Client: Which surface of the target, an archaeal terminase, does this minibinder cover?

Target: MTFKNIKQFEKEIKEEKKRIILFNEWYENKSDELYTTKEGHKVEGDWLQAGERIPKIKAQISQIKEIVKMLGLCKEYKDVTKEMDKDGASPVISKEEIKQKLGIK

Starting binder: SEAERVAELARTLPPREALPIVEAFVERNPGRPDSLQIAYILKGRDPSLKDLFDRVEDEFRRAHRARRQ

The predicted pose of the binder on its target:
Amino acid sequence: MTFKNIKQFEKEIKEEKKRIILFNEWYENKSDELYTTKEGHKVEGDWLQAGERIPKIKAQISQIKEIVKMLGLCKEYKDVTKEMDKDGASPVISKEEIKQKLGIK
Amino acid sequence: SEAERVAELARTLPPREALPIVEAFVERNPGRPDSLQIAYILKGRDPSLKDLFDRVEDEFRRAHRARRQ
Repeated sequence: MTFKNIKQFEKEIKEEKKRIILFNEWYENKSDELYTTKEGHKVEGDWLQAGERIPKIKAQISQIKEIVKMLGLCKEYKDVTKEMDKDGASPVISKEEIKQKLGIK
Repeated sequence: SEAERVAELARTLPPREALPIVEAFVERNPGRPDSLQIAYILKGRDPSLKDLFDRVEDEFRRAHRARRQ
């Protein structure tokens, strides 16, 4: 499993929005084919999935932004991060990375 | 909009609590894409609600076909 940043999530939303645009085109212009063809069924299904997925992705983006905001306000956190930058041999994940991955506080 | 509010409730409330809200919305808004999307969201959280989705999908297809006539 790879970590996704906000830019990667925004790219996913953009791809899901293409599915909505395509559905609207079929709904307005190819409505019979939407119900009777394999391609139309895929267009409908993709649209339904996009409508479910986009809000979830937006919630993840909002959660990341809130965590970054909270970390920026933490005075003690800034002090620890500065000290760890000088220790290039440390095997541990930075406190910033831990907080981001766990979504704590 | 009401559709956006109902969709948010379908995503966030326990499915048993969301069900009557979704049912009321789809009954008031038969055949609309919004109704189908909302029923789909709820089914994704509770697959036992497939029958509701299937009925809303049938209404959606019938209504759209009727508008073309």

Consultant: A helical face, with target Tyr27, Tyr35, Trp47 and Leu48 flanked by acidic Asp32, Glu44 and Glu52. Binder helices 3 and 4 supply most contacts. Every structure here, and every gain, loss or tie, is a computational estimate rather than a measurement. Each mutant is compared with the parent, the best design so far.

Client: What does A24P+Y40R+F60Y do to the binder?

Consultant: Binder Ala24 has no steady contact, Tyr40 touches target Leu48, Gln49 and Glu52, and Phe60 touches target Phe23, Tyr27 and Tyr35. The mutant is predicted to bind worse. The pose shifts, Arg40 pairs with Glu52, and Tyr60 hydrogen-bonds to target Tyr35 and Glu44, leaving Phe23 and Tyr27. Lost aromatic packing may contribute, though no mutation is isolated.

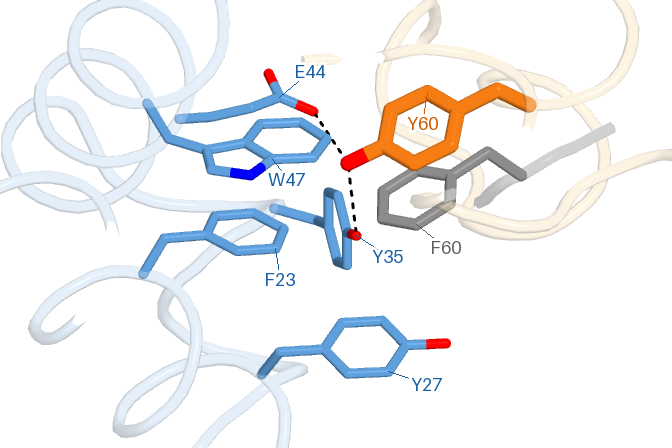
F60Y, with the old side chain gray, the new orange, and target residues including Tyr27, Tyr35 and Glu44 blue. The close-ups each come from a single predicted structure, whose polar contacts are dashed; a bond that most other predictions lack is treated as absent in the text.

Client: And Y40M alone?

Consultant: This removes the ring lying against target Leu48, Gln49 and Glu52. The predicted effect is strongly negative. No reliable pose emerges; perhaps flexible methionine replaces a flat, polar ring poorly.

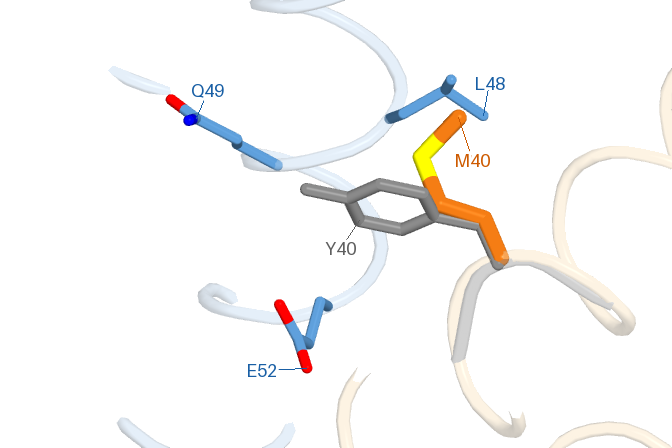
Y40M laid onto the parent's pose, beside target Leu48, Gln49 and Glu52.

Client: What about R11K+Q37R+I41T?

Consultant: Binder Arg11 touches target Pro55, and Ile41 grazes target Gly51. Binder Gln37 meets target Trp47, Leu48 and Gly51, hydrogen-bonding to Leu48's backbone. This mutant is predicted to bind far worse. Without a trustworthy pose, the cause stays open.

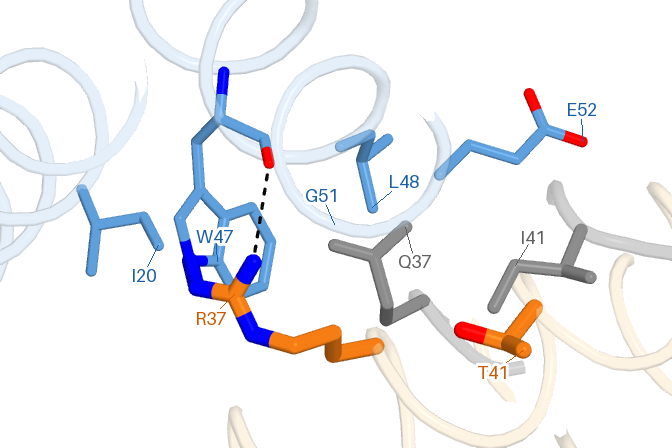
Q37R+I41T near target Trp47, Leu48 and Gly51.

Client: And R11I+Q37R+Y40L?

Consultant: The old residues cover target Pro55 and much of the stretch from Trp47 to Glu52. The predicted effect is strongly negative, with no dependable placement. Changing two central helix 3 residues together may disrupt their fit.

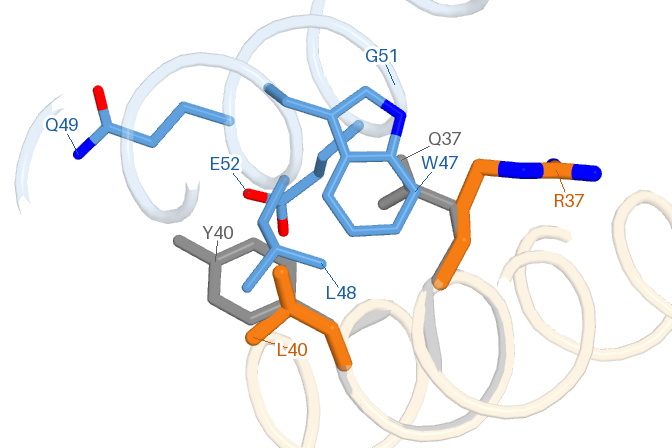
Q37R+Y40L laid onto the parent's pose, near target Trp47, Leu48 and Glu52.

Client: What happens with E57R?

Consultant: Glu57, on binder helix 4, sits near target Glu44, another negative charge. The mutant is predicted to bind better and becomes the parent. Arg57 only brushes Glu44, so relief of repulsion is the likely reason, although contacts also rearrange farther along the helix.

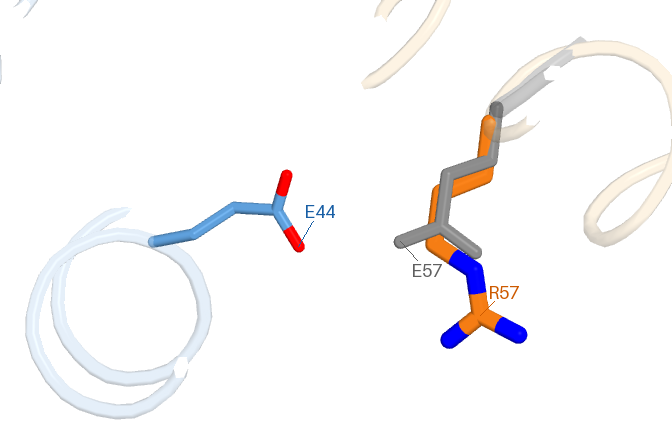
E57R beside target Glu44.

Client: How does P33L fare?

Consultant: Pro33, on binder helix 3, rests on target Tyr27 and Trp47. The predicted effect is large and negative. Leu33 keeps both and adds target Phe23, but binder Phe60 loses Phe23 and binder Gln37 loses Trp47. Branched leucine may displace its neighbours.

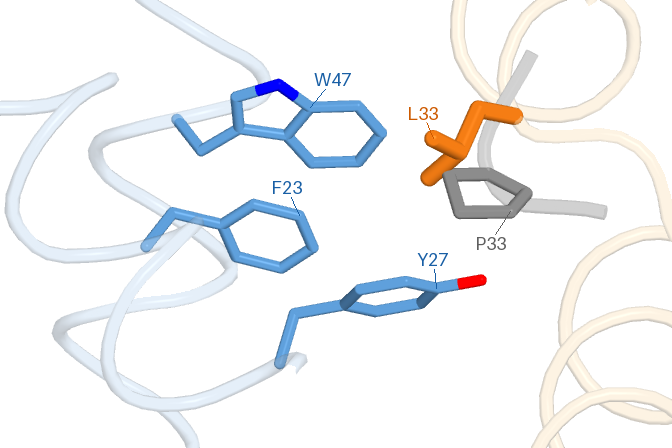
P33L among target Phe23, Tyr27 and Trp47.

Client: And F60I?

Consultant: In this parent, Phe60 lies against target Phe23 and Tyr27. The mutant is predicted to bind worse. Ile60 reaches only target Tyr35, and binder Gln37 loses its backbone hydrogen bond. Isoleucine probably lacks the ring's reach across this aromatic patch.

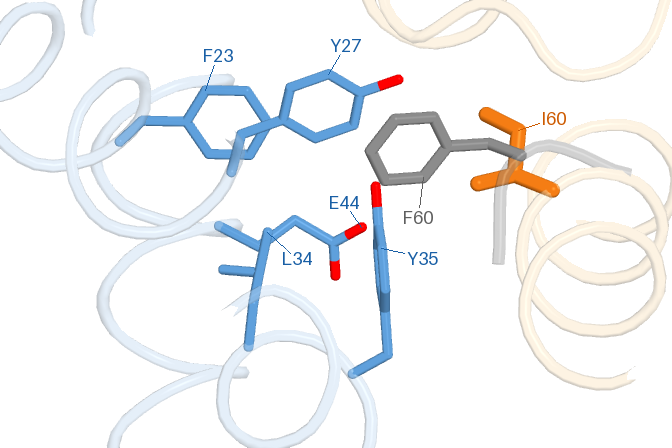
F60I with target Phe23, Tyr27 and Tyr35.

Client: What of E23S+Q37R+Y40R?

Consultant: Binder Glu23 has no lasting contact, while Gln37 and Tyr40 flank target Leu48. The predicted effect is strongly negative. The pose is uncertain, so crowding by two neighbouring arginines is only a guess.

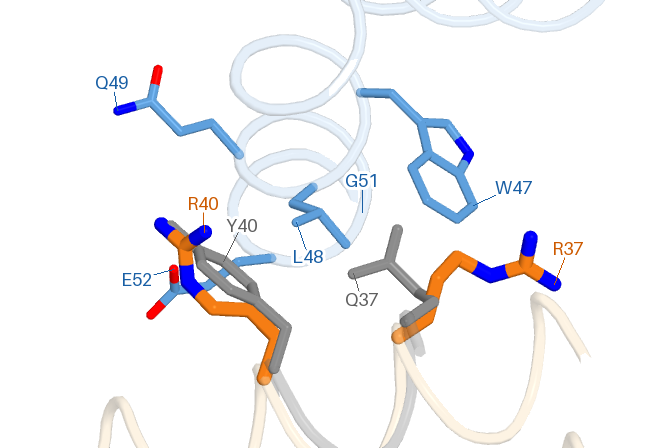
Q37R+Y40R near target Trp47, Leu48 and Glu52.

Client: And I41T by itself?

Consultant: Binder Ile41 just grazes target Gly51. The mutant is predicted to bind worse. Thr41 makes no steady contact, and binder Gln37 stops packing against target Trp47. Isoleucine may help seat this helix despite its marginal contact.

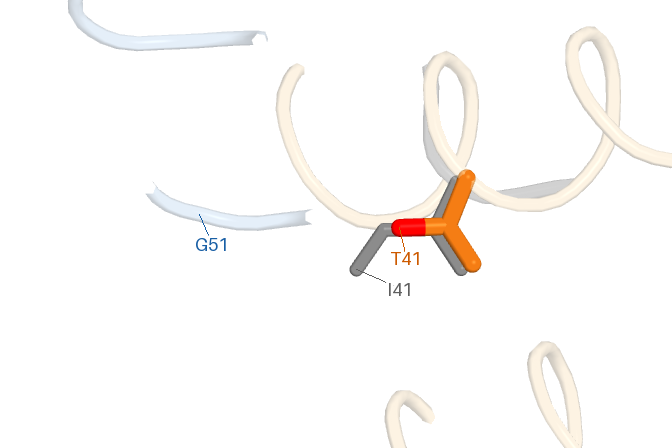
I41T beside target Gly51.

Client: What does P33K+Q37R+H64R do?

Consultant: Binder Pro33 and Gln37 share target Trp47; His64 touches target Tyr27, Lys30 and Tyr35 and hydrogen-bonds to Ser31's backbone. The predicted effect is roughly neutral. Lys33 meets target Phe23 and Trp47, Arg37 keeps Trp47, and Arg64 bonds to target Trp26's backbone. Gains and losses may cancel, and Arg37 appears tolerable in this company. The parent stays.

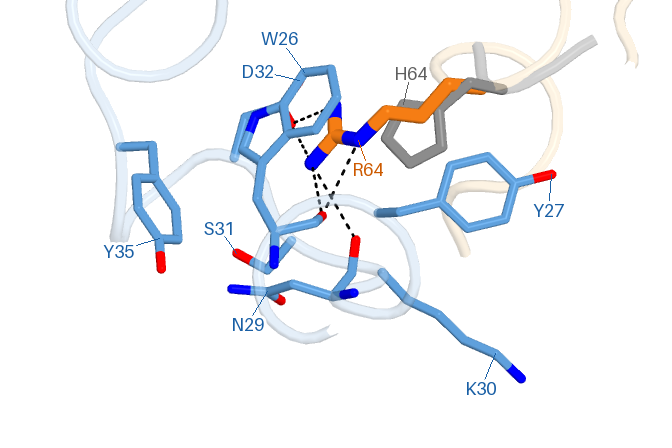
H64R near target Trp26, Tyr27, Ser31 and Tyr35.

Client: How about L36I?

Consultant: Binder Leu36 sits against target Trp47 and Leu48. The mutant is predicted to bind far worse. Ile36 retains only Trp47, and neighbouring contacts slip. Branching closer to the backbone probably gives a poorer fit, despite similar hydrophobicity.

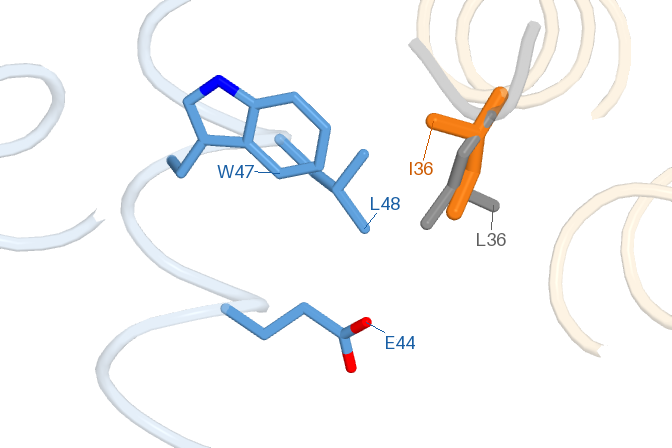
L36I beside target Trp47 and Leu48.

Client: And R68W?

Consultant: Arg68, near the binder's end, forms a salt bridge with target Asp32. The predicted effect is strongly negative. No convincing pose results; a bulky, uncharged ring plausibly suits this acidic edge poorly.

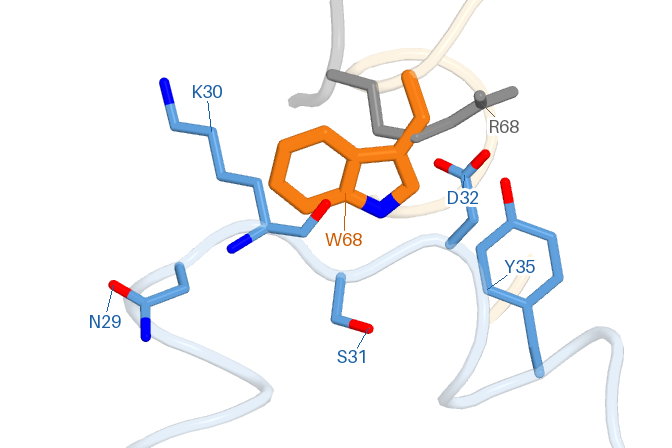
R68W laid onto the parent's pose, near target Ser31 and Asp32.

Client: What about R11V+P33R+F53L?

Consultant: Binder Arg11 touches target Pro55, Pro33 target Tyr27 and Trp47, and Phe53 target Leu48. This combination is predicted to bind far worse. Its placement is unresolved, so contacts cannot show which mutation matters.

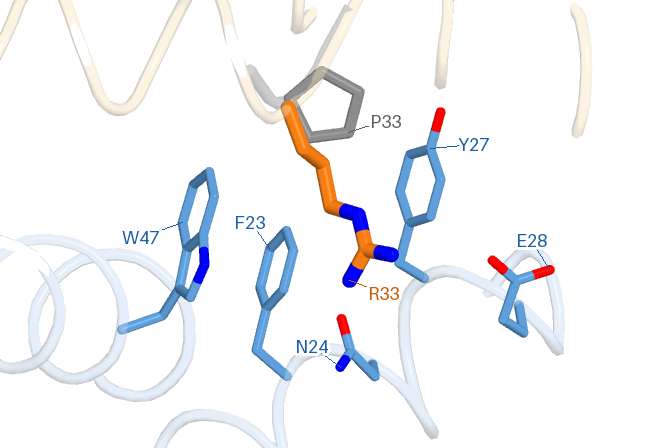
P33R laid onto the parent's pose, near target Phe23, Tyr27 and Trp47.

Client: And R61I?

Consultant: Binder Arg61 leans on target Tyr35 and forms a salt bridge with target Glu44. The mutant is predicted to bind about equally well, and the parent stays. Ile61 keeps Tyr35 while binder Arg57 takes over the bridge, which probably compensates.

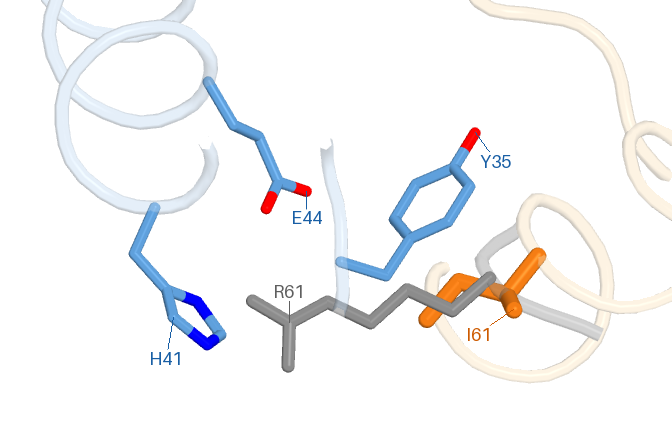
R61I with target Tyr35 and Glu44.

Client: How does Q37E turn out?

Consultant: Binder Gln37 touches target Trp47, Leu48 and Gly51, bonding to Leu48's backbone. The predicted effect is large and negative. Glu37 touches and hydrogen-bonds to Trp47 alone. Charged glutamate cannot donate to a backbone carbonyl, and may also be unwelcome on this acidic face.

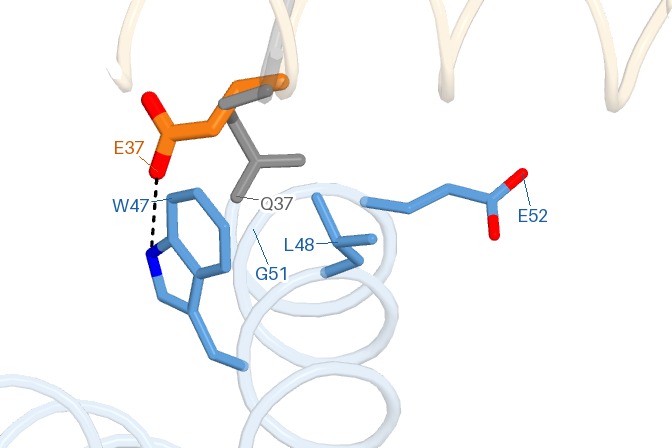
Q37E beside target Trp47, Leu48 and Gly51.

Client: And P33K on its own?

Consultant: It replaces the proline against target Tyr27 and Trp47. The predicted effect is positive, so P33K joins E57R in the parent. Lys33 keeps both contacts, adds target Phe23 and hydrogen-bonds to target Asn24. Leucine also reaches Phe23, so the advantage probably lies in lysine's slender chain and amino tip.

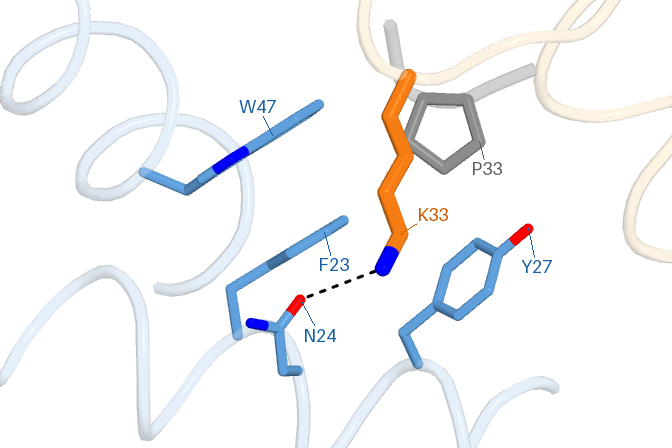
P33K among target Phe23, Asn24, Tyr27 and Trp47.

Client: What does R11V+Y40H+G44R do?

Consultant: Binder Arg11 touches target Pro55, Tyr40 spans target Leu48, Gln49 and Glu52, and binder Gly44 scarcely reaches Glu52. The mutant is predicted to bind better, and all three mutations enter the parent. Val11 meets target Pro55 and Lys56, His40 packs against Leu48 and bonds to its backbone, and Arg44 forms a salt bridge with Glu52. Binder Gln37 shifts its bond to target Trp47's backbone. Any of these could help; none is isolated.

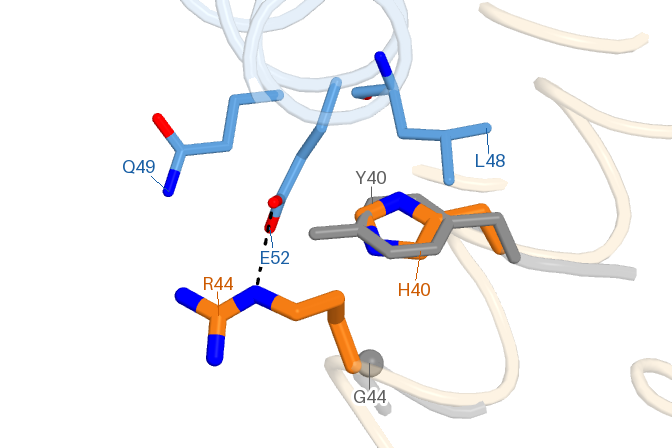
Y40H+G44R beside target Leu48, Gln49 and Glu52.

Client: And H64Y?

Consultant: Binder His64 now touches target Tyr27, Ser31 and Tyr35, hydrogen-bonding to Tyr35 and Tyr27's backbone. The predicted effect is negative. Tyr64 keeps the packing but trades those bonds for one to Ser31's backbone, suggesting that histidine's ring nitrogens are better placed.

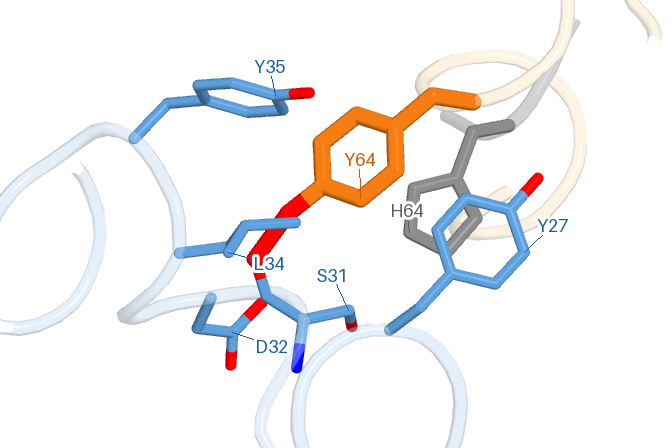
H64Y among target Tyr27, Ser31 and Tyr35.

Client: What about A7M+E8Y+Q37Y?

Consultant: Binder Ala7 touches target Pro55, which binder Glu8 skims; Gln37 contacts target Trp47 and Gly51. The mutant is predicted to bind far worse. No credible pose emerges, though the added bulk might obstruct a close approach.

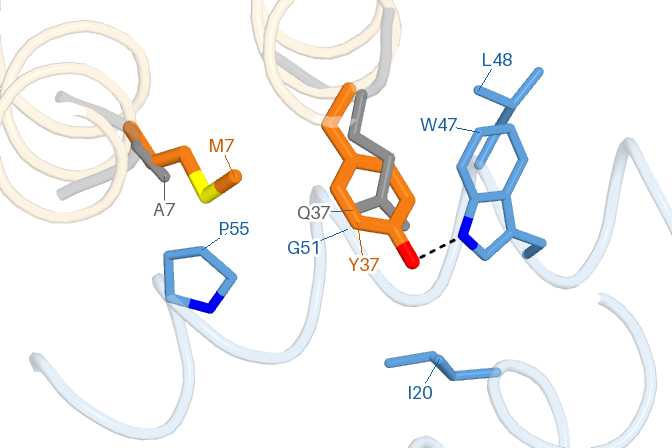
A7M+Q37Y near target Trp47, Gly51 and Pro55.

Client: Which design comes out best overall?

Consultant: The one carrying R11V+P33K+Y40H+G44R+E57R. It is predicted to bind far better than the start, with a confidently modelled interface.

Its sequence: SEAERVAELAVTLPPREALPIVEAFVERNPGRKDSLQIAHILKRRDPSLKDLFDRVRDEFRRAHRARRQ

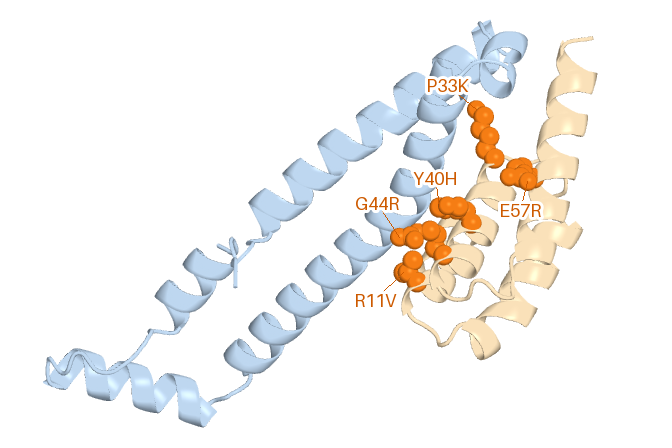
The final complex, with the target pale blue, the binder pale orange and side chains differing from the start as orange spheres.

Client: So what does this target want from a binder?

Consultant: The predictions favor a closely fitted hydrophobic centre: binder Leu36 against target Trp47 and Leu48, Phe60 across the target's aromatic patch, and Ile41 by target Gly51. Around it, they favor side chains that both pack and hydrogen-bond: Lys33 reaching target Asn24, Gln37 and His40 reaching the target backbone, and His64 reaching target Tyr27 and Tyr35. At the acidic rim they favor positive charge, with binder Arg44 facing target Glu52, Arg57 or Arg61 near target Glu44, and Arg67 and Arg68 now facing target Glu28. Binder Val11, His40 and Arg44 are supported only as a set.

The predictions disfavor acidic residues at binder positions 37 and 57, leucine at 33, isoleucine at 36 or 60, methionine at 40, threonine at 41, and large rings at 64 or 68.